Nanobody mutations against UPF0342 protein lwe2240

A phenylalanine stands out among the many glutamines of a mostly helical site on the target, UPF0342 protein lwe2240 from Listeria welshimeri serovar 6b. All structures and binding outcomes here are computed predictions, not assay measurements.

Target sequence: MAVNIYDLAHDLDKGIRETPEFLSLQDAYREVNENADAKAKFERFRDVQVTIQEKQMTGQEIDDETVNVAQEVAQEVQENELIVKLMEKEQAMSTIINDLNRIIMTPLQDLYNVSND

Starting nanobody: EVQLVESGGGVVQPGRSLRLSCAASGFTFKFNRISWVRQAPGKGLEWIGDIFLADRKNYNPSLKSLVTISRDDSTNTLYLQMNSLRAEDTAIYYCAKALNWYILYYDLWGKGTLVTVSS

Computed backbone of the complex, before any changes:
């Protein structure tokens, strides 16, 4: 029988959800969302990032006030133990996801790198 | 177009220091989280650290005493200073741009620069 690559992809989804890294990330995310102060700081951090990203995409200049707010919110998240923990767990999960993406790309990388050089 | 280019790799003796560079083009370096990540032969990716905004530096705790990350916003360049190099520091060193400030999924990678620590 021919392999259905989407069945394999769904098996990978299940596997990712069972990793210690994902479970730790889930726990850290829940802790942030259950703490009103941490949740508010993390949401503000995301909102500021979205604003800056939108300005960059539309060619708008980022004024000094916006830069100062961005620096303030970045400092607030770096000083919050729950958010720092969340970001550490995100980094651990990110390493796994990026490793998996590189593996998925190898057939194409092999194809283009097997030219006679 | 958006690009990251690493440089500065090469063969060095154990105990020596090396500084790597990552030049960014096509986006404003200051408002993006850009990480140093390495991959030793036969191993997975290992995050080294990142910097963004007002020189906020974050390091892998196991590497913190061995590395320093800095940047120059005027040249859109990120630096990795590595000291007291050991054979286990042999790896391809990449810089990578995160999708946003809080989801560290890297949507742009450089081609990497090889560092070989050998007598």
């Amino acid at each position: 029988m021919a392999v259905n690559i989407y069945d394999l992809a769904h098996d990978l989804d299940k596997g990712i959800r069972e990793t210690p890294e994902f479970l730790s990330l889930q726990d850290a995310y829940r802790e942030v969302n259950e703490n009103a102060d941490a949740k508010a700081k993390f949401e503000r951090f995301r909102d500021v990032q979205v604003t800056i990203q939108e300005k960059q995409m539309t060619g708008q200049e980022i004024d000094d006030e916006t830069v100062n707010v961005a620096q303030e919110v970045a400092q607030e998240v770096q000083e919050n133990e729950l958010i720092v923990k969340l970001m550490e767990k995100e980094q651990a999960m990110s390493t796994i996801i990026n490793d998996l993406n590189r593996i998925i790309m190898t057939p194409l990388q092999d194809l283009y790198n097997v030219s006679n050089d | 177009e958006v690009q990251l280019v690493e440089s500065g790799g090469g063969v060095v003796q154990p105990g020596r220091s090396l500084r790597l560079s990552c030049a960014a083009s096509g986006f404003t370096f200051k408002f993006n989280r850009i990480s140093w990540v390495r991959q030793a032969p036969g191993k997975g990716l290992e995050w080294i650290g990142d910097i963004f905004l007002a020189d906020r530096k974050n390091y892998n705790p196991s590497l913190k005493s061995l590395v320093t990350i800095s940047r120059d916003d005027s040249t859109n360049t990120l630096y990795l200073q590595m000291n007291s190099l050991r054979a286990e520091d042999t790896a391809i060193y990449y810089c990578a741009k995160a999708l946003n400030w809080y989801i560290l999924y890297y949507d742009l990678w450089g081609k990497g620069t090889l560092v070989t620590v050998s007598s």

Numbering is sequential along each chain, with no antibody scheme. That phenylalanine, target Phe45, initially meets binder Phe52 in CDR2 and Trp101 in CDR3. Mutated residues always belong to the binder, and the residues they touch to the target. Each variant is compared with its parent, the best design so far.

The first variant has leucine in place of Tyr102, which lies against target Phe42, Arg46 and Gln49, and asparagine in place of Ile103, which grazes Glu90. Predicted binding is essentially unchanged, and the parent stays. Leu102 trades Gln49 for Phe45 and Asn103 finds no steady partner, suggesting that neither original side chain is essential.

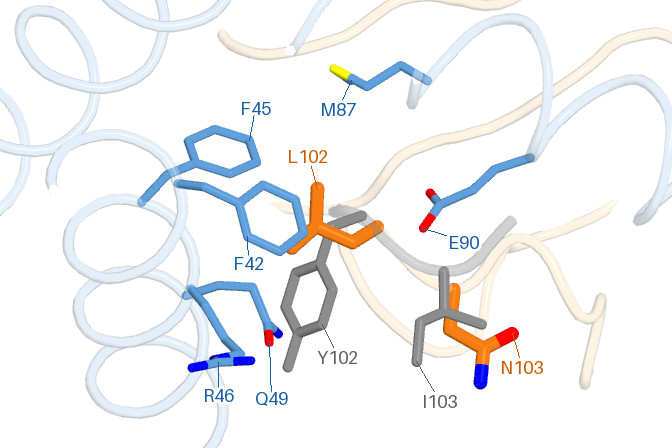
Leucine in place of Tyr102 and asparagine in place of Ile103, old side chains gray and new orange, with target Phe42, Phe45, Arg46 and Glu90 in blue. Only one of the repeated predictions is pictured each time, with dashes for its possible hydrogen bonds; the text counts only contacts that most of the models share.

Next come glycine in place of Ala54, which touches target Gln71, and phenylalanine in place of both Trp101 and Tyr102. Trp101 covers target Phe45, Val48, Gln49 and Ile52, beside Tyr102's patch. The result is a predicted loss, and the mutations are dropped. No reliable pose emerges, so the smaller ring at 101 is only a possible cause.

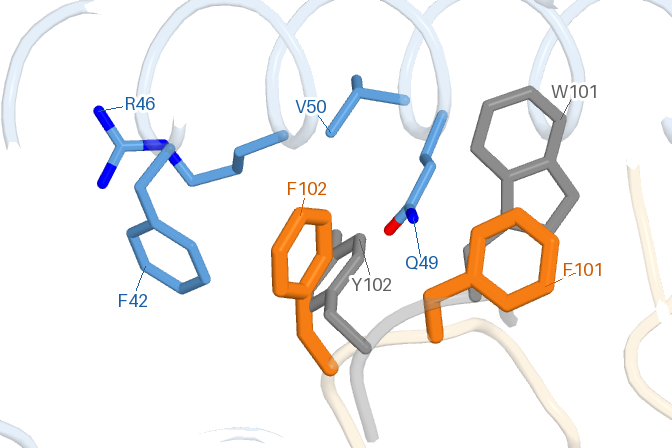
Phenylalanine in place of Trp101 and Tyr102 near target Phe42, Arg46 and Gln49, with the parent overlaid on the new pose.

Leucine in place of Arg56, which rests on target Gln75, accompanies phenylalanine in place of Tyr102, the neighbour of Phe42, Arg46 and Gln49. A slight predicted gain makes this the parent. Leu56 meets Ala74 and Gln78, Phe102 keeps Arg46 and Gln49, and binder Ala54 gains a backbone hydrogen bond to Gln71. Leucine may suit the surface around Ala74 better than a charged side chain does.

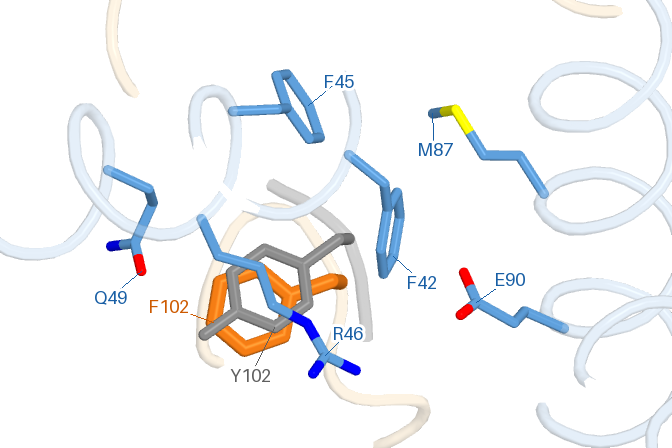
Phenylalanine in place of Tyr102, with target Phe42, Arg46 and Gln49.

Aspartate in place of Lys57, which skims target Gln78, is combined with lysine in place of Trp101, leucine in place of Phe102 and threonine in place of Tyr105. The first two rings lie along the Phe45 helix, while Tyr105 hydrogen-bonds to Asn101. The predicted loss is large, and the parent stands. Without a trustworthy pose, contacts cannot explain it, though removing three aromatic rings plausibly costs much packing.

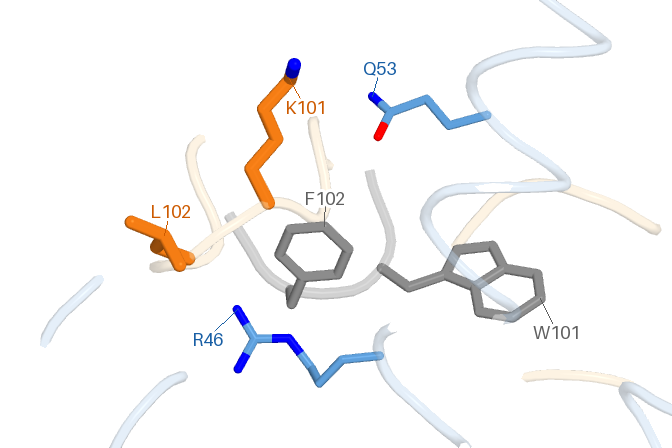
Lysine in place of Trp101 and leucine in place of Phe102 near target Arg46 and Gln53, with the parent overlaid on the new pose.

Another variant puts glutamate in place of Lys30, valine in place of Leu53 and glycine in place of Ala54. The old residues respectively brush target Val67, contact Ala70 and bond to Gln71. Predicted binding stays about level, so none is kept. Val53 still reaches Ala70, and a new hydrogen bond from binder Gln39 to Arg102 may offset the one lost at Gln71.

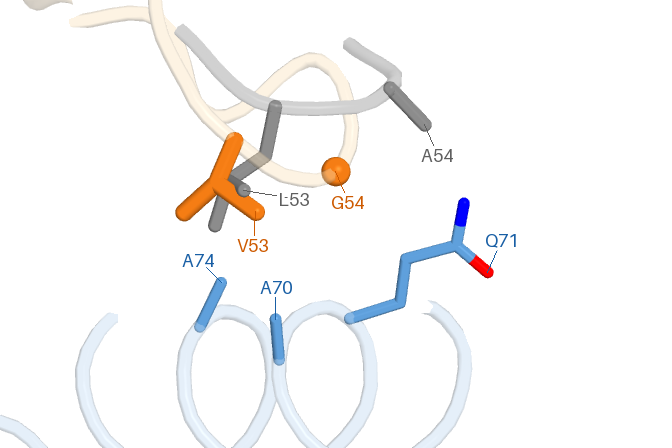
Valine in place of Leu53 and glycine in place of Ala54, beside target Ala70, Gln71 and Ala74.

The same mutations at 53 and 54 return with leucine in place of Asn58, which grazes target Gln78, and tyrosine in place of Ile103, which has no steady partner. This variant is predicted to bind more tightly and becomes the parent. Leu58 settles against Met87 and Glu88, Val53 now touches Ile52 and bonds through its backbone to Gln49, and Tyr103 remains unengaged. Since the shared pair appeared in a neutral variant, Leu58's hydrophobic packing is a plausible contributor, though it is not isolated.

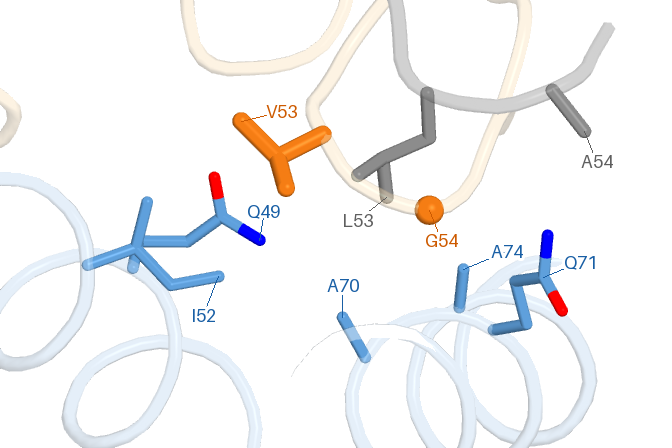
Valine in place of Leu53 and glycine in place of Ala54, among target Gln49, Ile52, Ala70 and Gln71.

Leucine in place of Phe52, which spans target Phe45 and Met87, is paired with alanine in place of Gly54, which skims Ala70, Gln71 and Ala74. A predicted loss leaves the parent in place. Ala54 regains Gln71, but Leu52 misses Met87 and binder Val53 loses Gln49 and Ile52. Bridging the two helices may require a ring at 52.

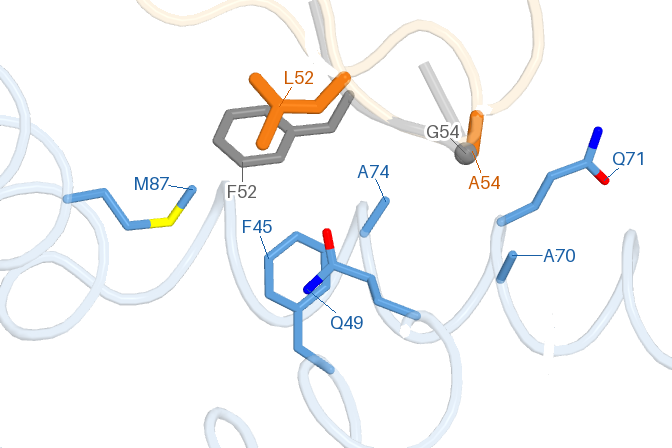
Leucine in place of Phe52 and alanine in place of Gly54, with target Phe45, Gln71 and Met87.

Glutamate in place of Lys30 and alanine in place of Arg33 alter faint contacts with target Val67 and Gln91. With them come isoleucine in place of Val53, which holds Gln49 and Ile52, and tyrosine in place of Leu58, which covers Met87 and Glu88. The combination is predicted to bind more weakly and is set aside. Ile53 shifts to Ala70, Tyr58 exchanges Glu88 for Val84, and Ala33 touches nothing steadily. Losing the backbone bond to Gln49 may be part of the cost.

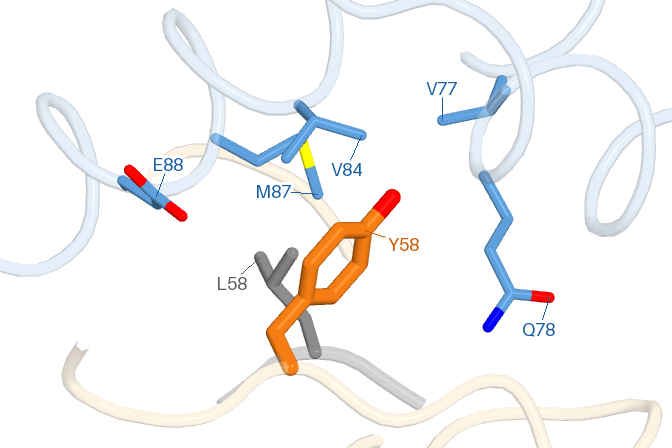
Tyrosine in place of Leu58, near target Val84, Met87 and Glu88.

The next variant has tryptophan in place of both Val53 and Leu58, whose contacts are as above. It adds phenylalanine in place of Asn32, which brushes target Gln56, and asparagine in place of Leu99, whose backbone bonds to Gln53. This brings a predicted loss, and the parent remains. Trp53 spreads from Phe45 to Ala70 and Phe32 meets Ile52 and Gln56, but Trp58 loses Glu88 and Asn99 loses the Gln53 bond. The added bulk apparently fails to repay those losses.

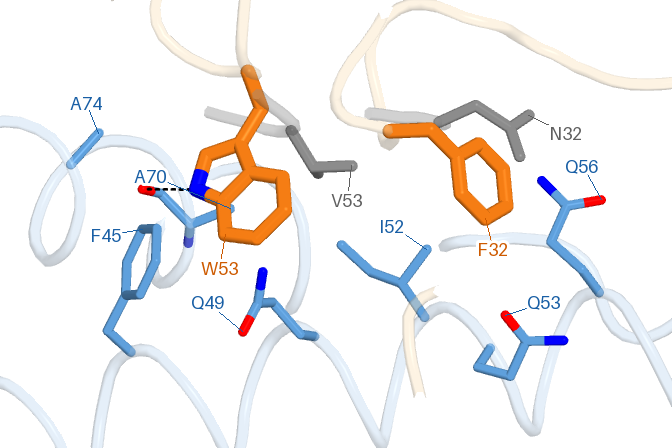
Tryptophan in place of Val53 and phenylalanine in place of Asn32, with target Phe45, Ile52, Gln56 and Ala70.

Tyrosine goes in place of Phe52, between target Phe45 and Met87, and serine in place of Leu99, the partner of Gln53. Both are carried forward on a predicted gain. Tyr52 keeps the ring's contacts, adds Gln49 and hydrogen-bonds to Gln91, while Ser99 only grazes Gln53. The tyrosine hydroxyl probably suits this border between nonpolar and amide side chains, although serine may contribute too.

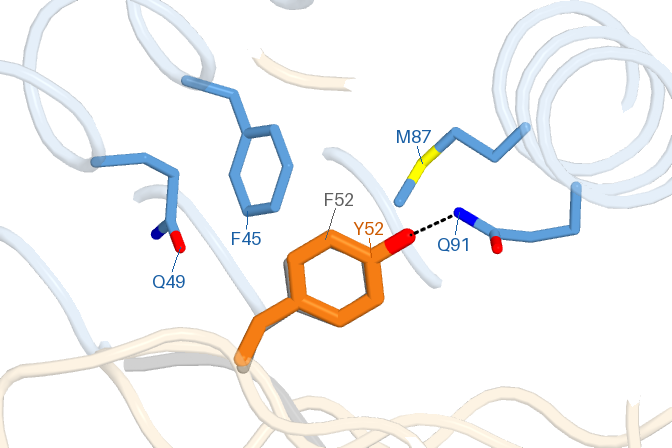
Tyrosine in place of Phe52, among target Phe45, Gln49, Met87 and Gln91.

Leucine in place of Phe29, which has no steady target contact, joins serine in place of Ala98 and leucine in place of Asn100. Ala98 skims target Gln53, while Asn100 bonds to it and touches Met57. Tighter binding is predicted, and this becomes the parent. Ser98 bonds to Gln53 through its backbone, Leu100 lies across Val50, Gln53, Glu54 and Met57, and Leu29 stays off the target. The loop seems to gain hydrophobic coverage while still satisfying the glutamine.

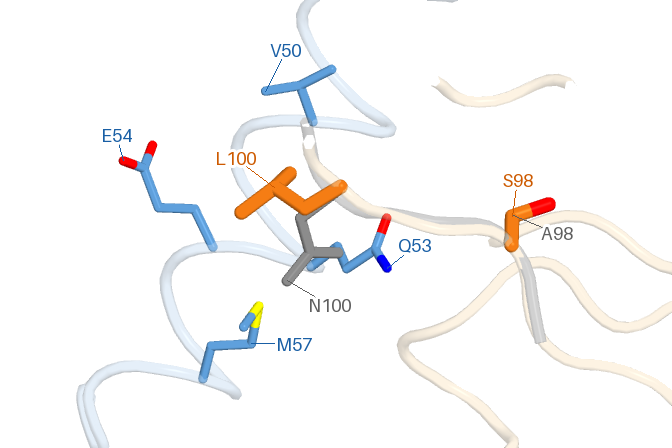
Leucine in place of Asn100 and serine in place of Ala98, with target Val50, Gln53, Glu54 and Met57.

Lysine in place of both Leu58 and Tyr103 comes with asparagine in place of Tyr59. Leu58 covers target Met87 and Glu88, Tyr59 brushes Glu88, and Tyr103 by now hydrogen-bonds to Arg46 and Glu90. The variant shows a predicted loss and is dropped. Lys58 and Lys103 form salt bridges with Glu88 and Glu90 but give up Met87 and Arg46. Charge pairs are costly to desolvate and may not replace that packing.

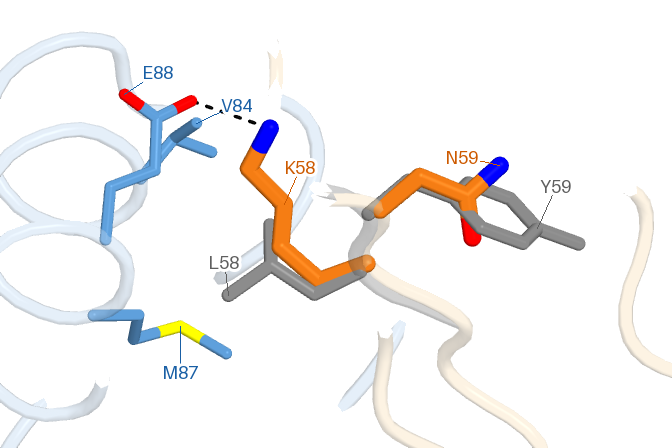
Lysine in place of Leu58 and asparagine in place of Tyr59, near target Val84, Met87 and Glu88.

Alanine in place of Arg33, now hydrogen-bonded to target Gln91, is tried with glycine in place of Asp55 and leucine in place of Ser99, which graze Gln71 and Gln53. Binding is predicted to weaken, so the parent holds. Neither Ala33 nor Gly55 has a steady contact, and binder Leu100 slips off Glu54 and Met57. That shift and the missing Gln91 bond are both plausible causes.

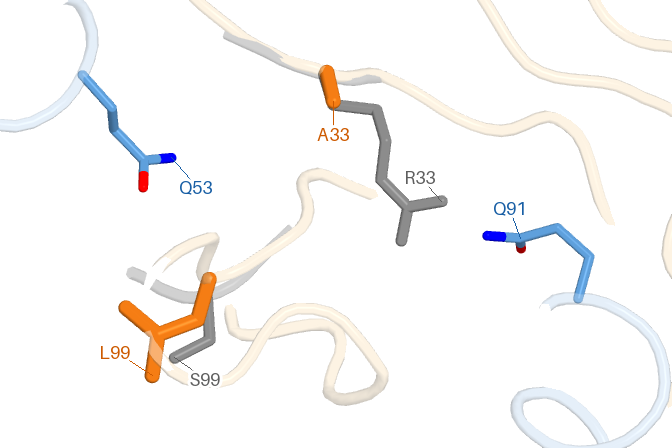
Alanine in place of Arg33 and leucine in place of Ser99, with target Gln53 and Gln91.

Tryptophan in place of Lys30 and threonine in place of Gly54 change light contacts near target Val67 and Gln71. Alongside are threonine in place of Asn32, which bonds to Gln53 and Gln56, and histidine in place of Leu56, now against Phe45, Gln78 and Met87. A large predicted loss follows, and nothing is kept. His56 moves to Ala74 and Gln75, Thr32 retains only Gln56, Thr54 meets Gln71, and binder Arg33 nears the like-charged Arg46. Lost hydrophobic packing and charge repulsion may compound each other.

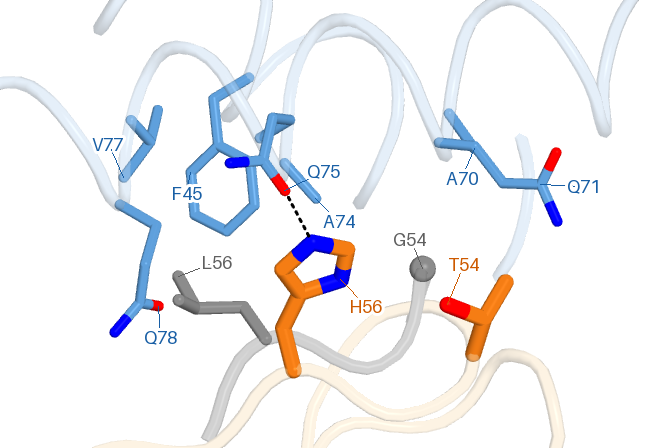
Histidine in place of Leu56 and threonine in place of Gly54, with target Phe45, Gln71, Ala74 and Gln75.

Serine in place of Arg33 and tyrosine in place of Val53 change the hydrogen-bond partners of target Gln91 and Gln49. They come with leucine in place of Phe102, now without steady contacts, and tyrosine in place of Leu104, which meets Glu90, Ser94 and Asn98. This variant is predicted to bind more weakly, and the parent stays. Ser33 bonds to Gln49, Tyr53 packs broadly between Phe45 and Ala74, and Tyr104 adds Ile97. However, binder Thr28 and Phe31 lose Gln56, suggesting that the larger residue at 53 displaces CDR1.

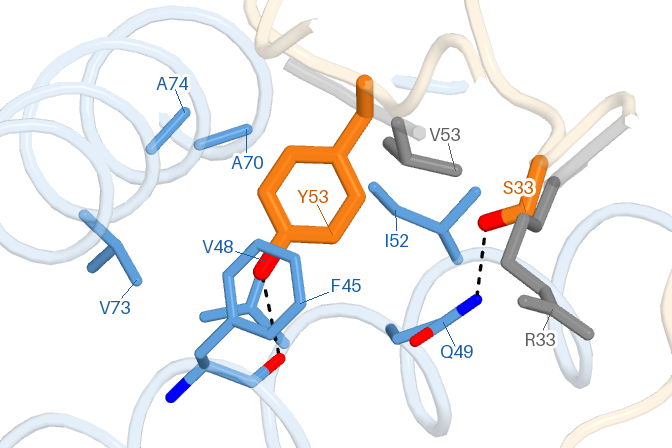
Tyrosine in place of Val53 and serine in place of Arg33, with target Phe45, Gln49, Ile52 and Ala74.

The best design is that surviving parent, which carries the new residues Leu29, Tyr52, Val53, Gly54, Leu56, Leu58, Ser98, Ser99, Leu100, Phe102 and Tyr103. It has a confidently modelled interface and is predicted to bind far more tightly than the start.

Final sequence: EVQLVESGGGVVQPGRSLRLSCAASGFTLKFNRISWVRQAPGKGLEWIGDIYVGDLKLYNPSLKSLVTISRDDSTNTLYLQMNSLRAEDTAIYYCAKSSLWFYLYYDLWGKGTLVTVSS

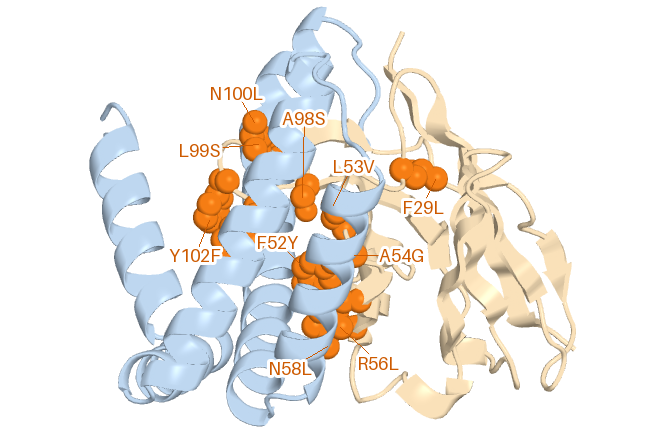
The final complex, target pale blue and binder pale orange, with side chains that differ from the start as orange spheres.

The predictions favor a binder that covers target Phe45 and Met87 from CDR2, with tyrosine at 52 and leucines at 56 and 58, and reaches Val50 and Met57 with leucine at 100. They also favor hydrogen-bond partners for the target's glutamines: binder Asn32 for Gln53 and Gln56, Arg33 and Asp50 for Gln91, and the backbones of a compact Val53 and of Ser98 for Gln49 and Gln53. Binder Tyr103 links Arg46 and Glu90, while residues 104 to 106 and framework Leu45, Trp47 and Trp109 line the target helix from Glu88 to Arg102.

The predictions disfavor large rings at 53, aromatics or lysine at 58, histidine at 56 and small residues at 33. Both variants replacing binder Trp101 lack a reliable pose, although it is not among the final design's main contacts. These preferences are inferred from mutations made in groups, where extra contacts or salt bridges often bring no predicted gain if existing interactions are lost.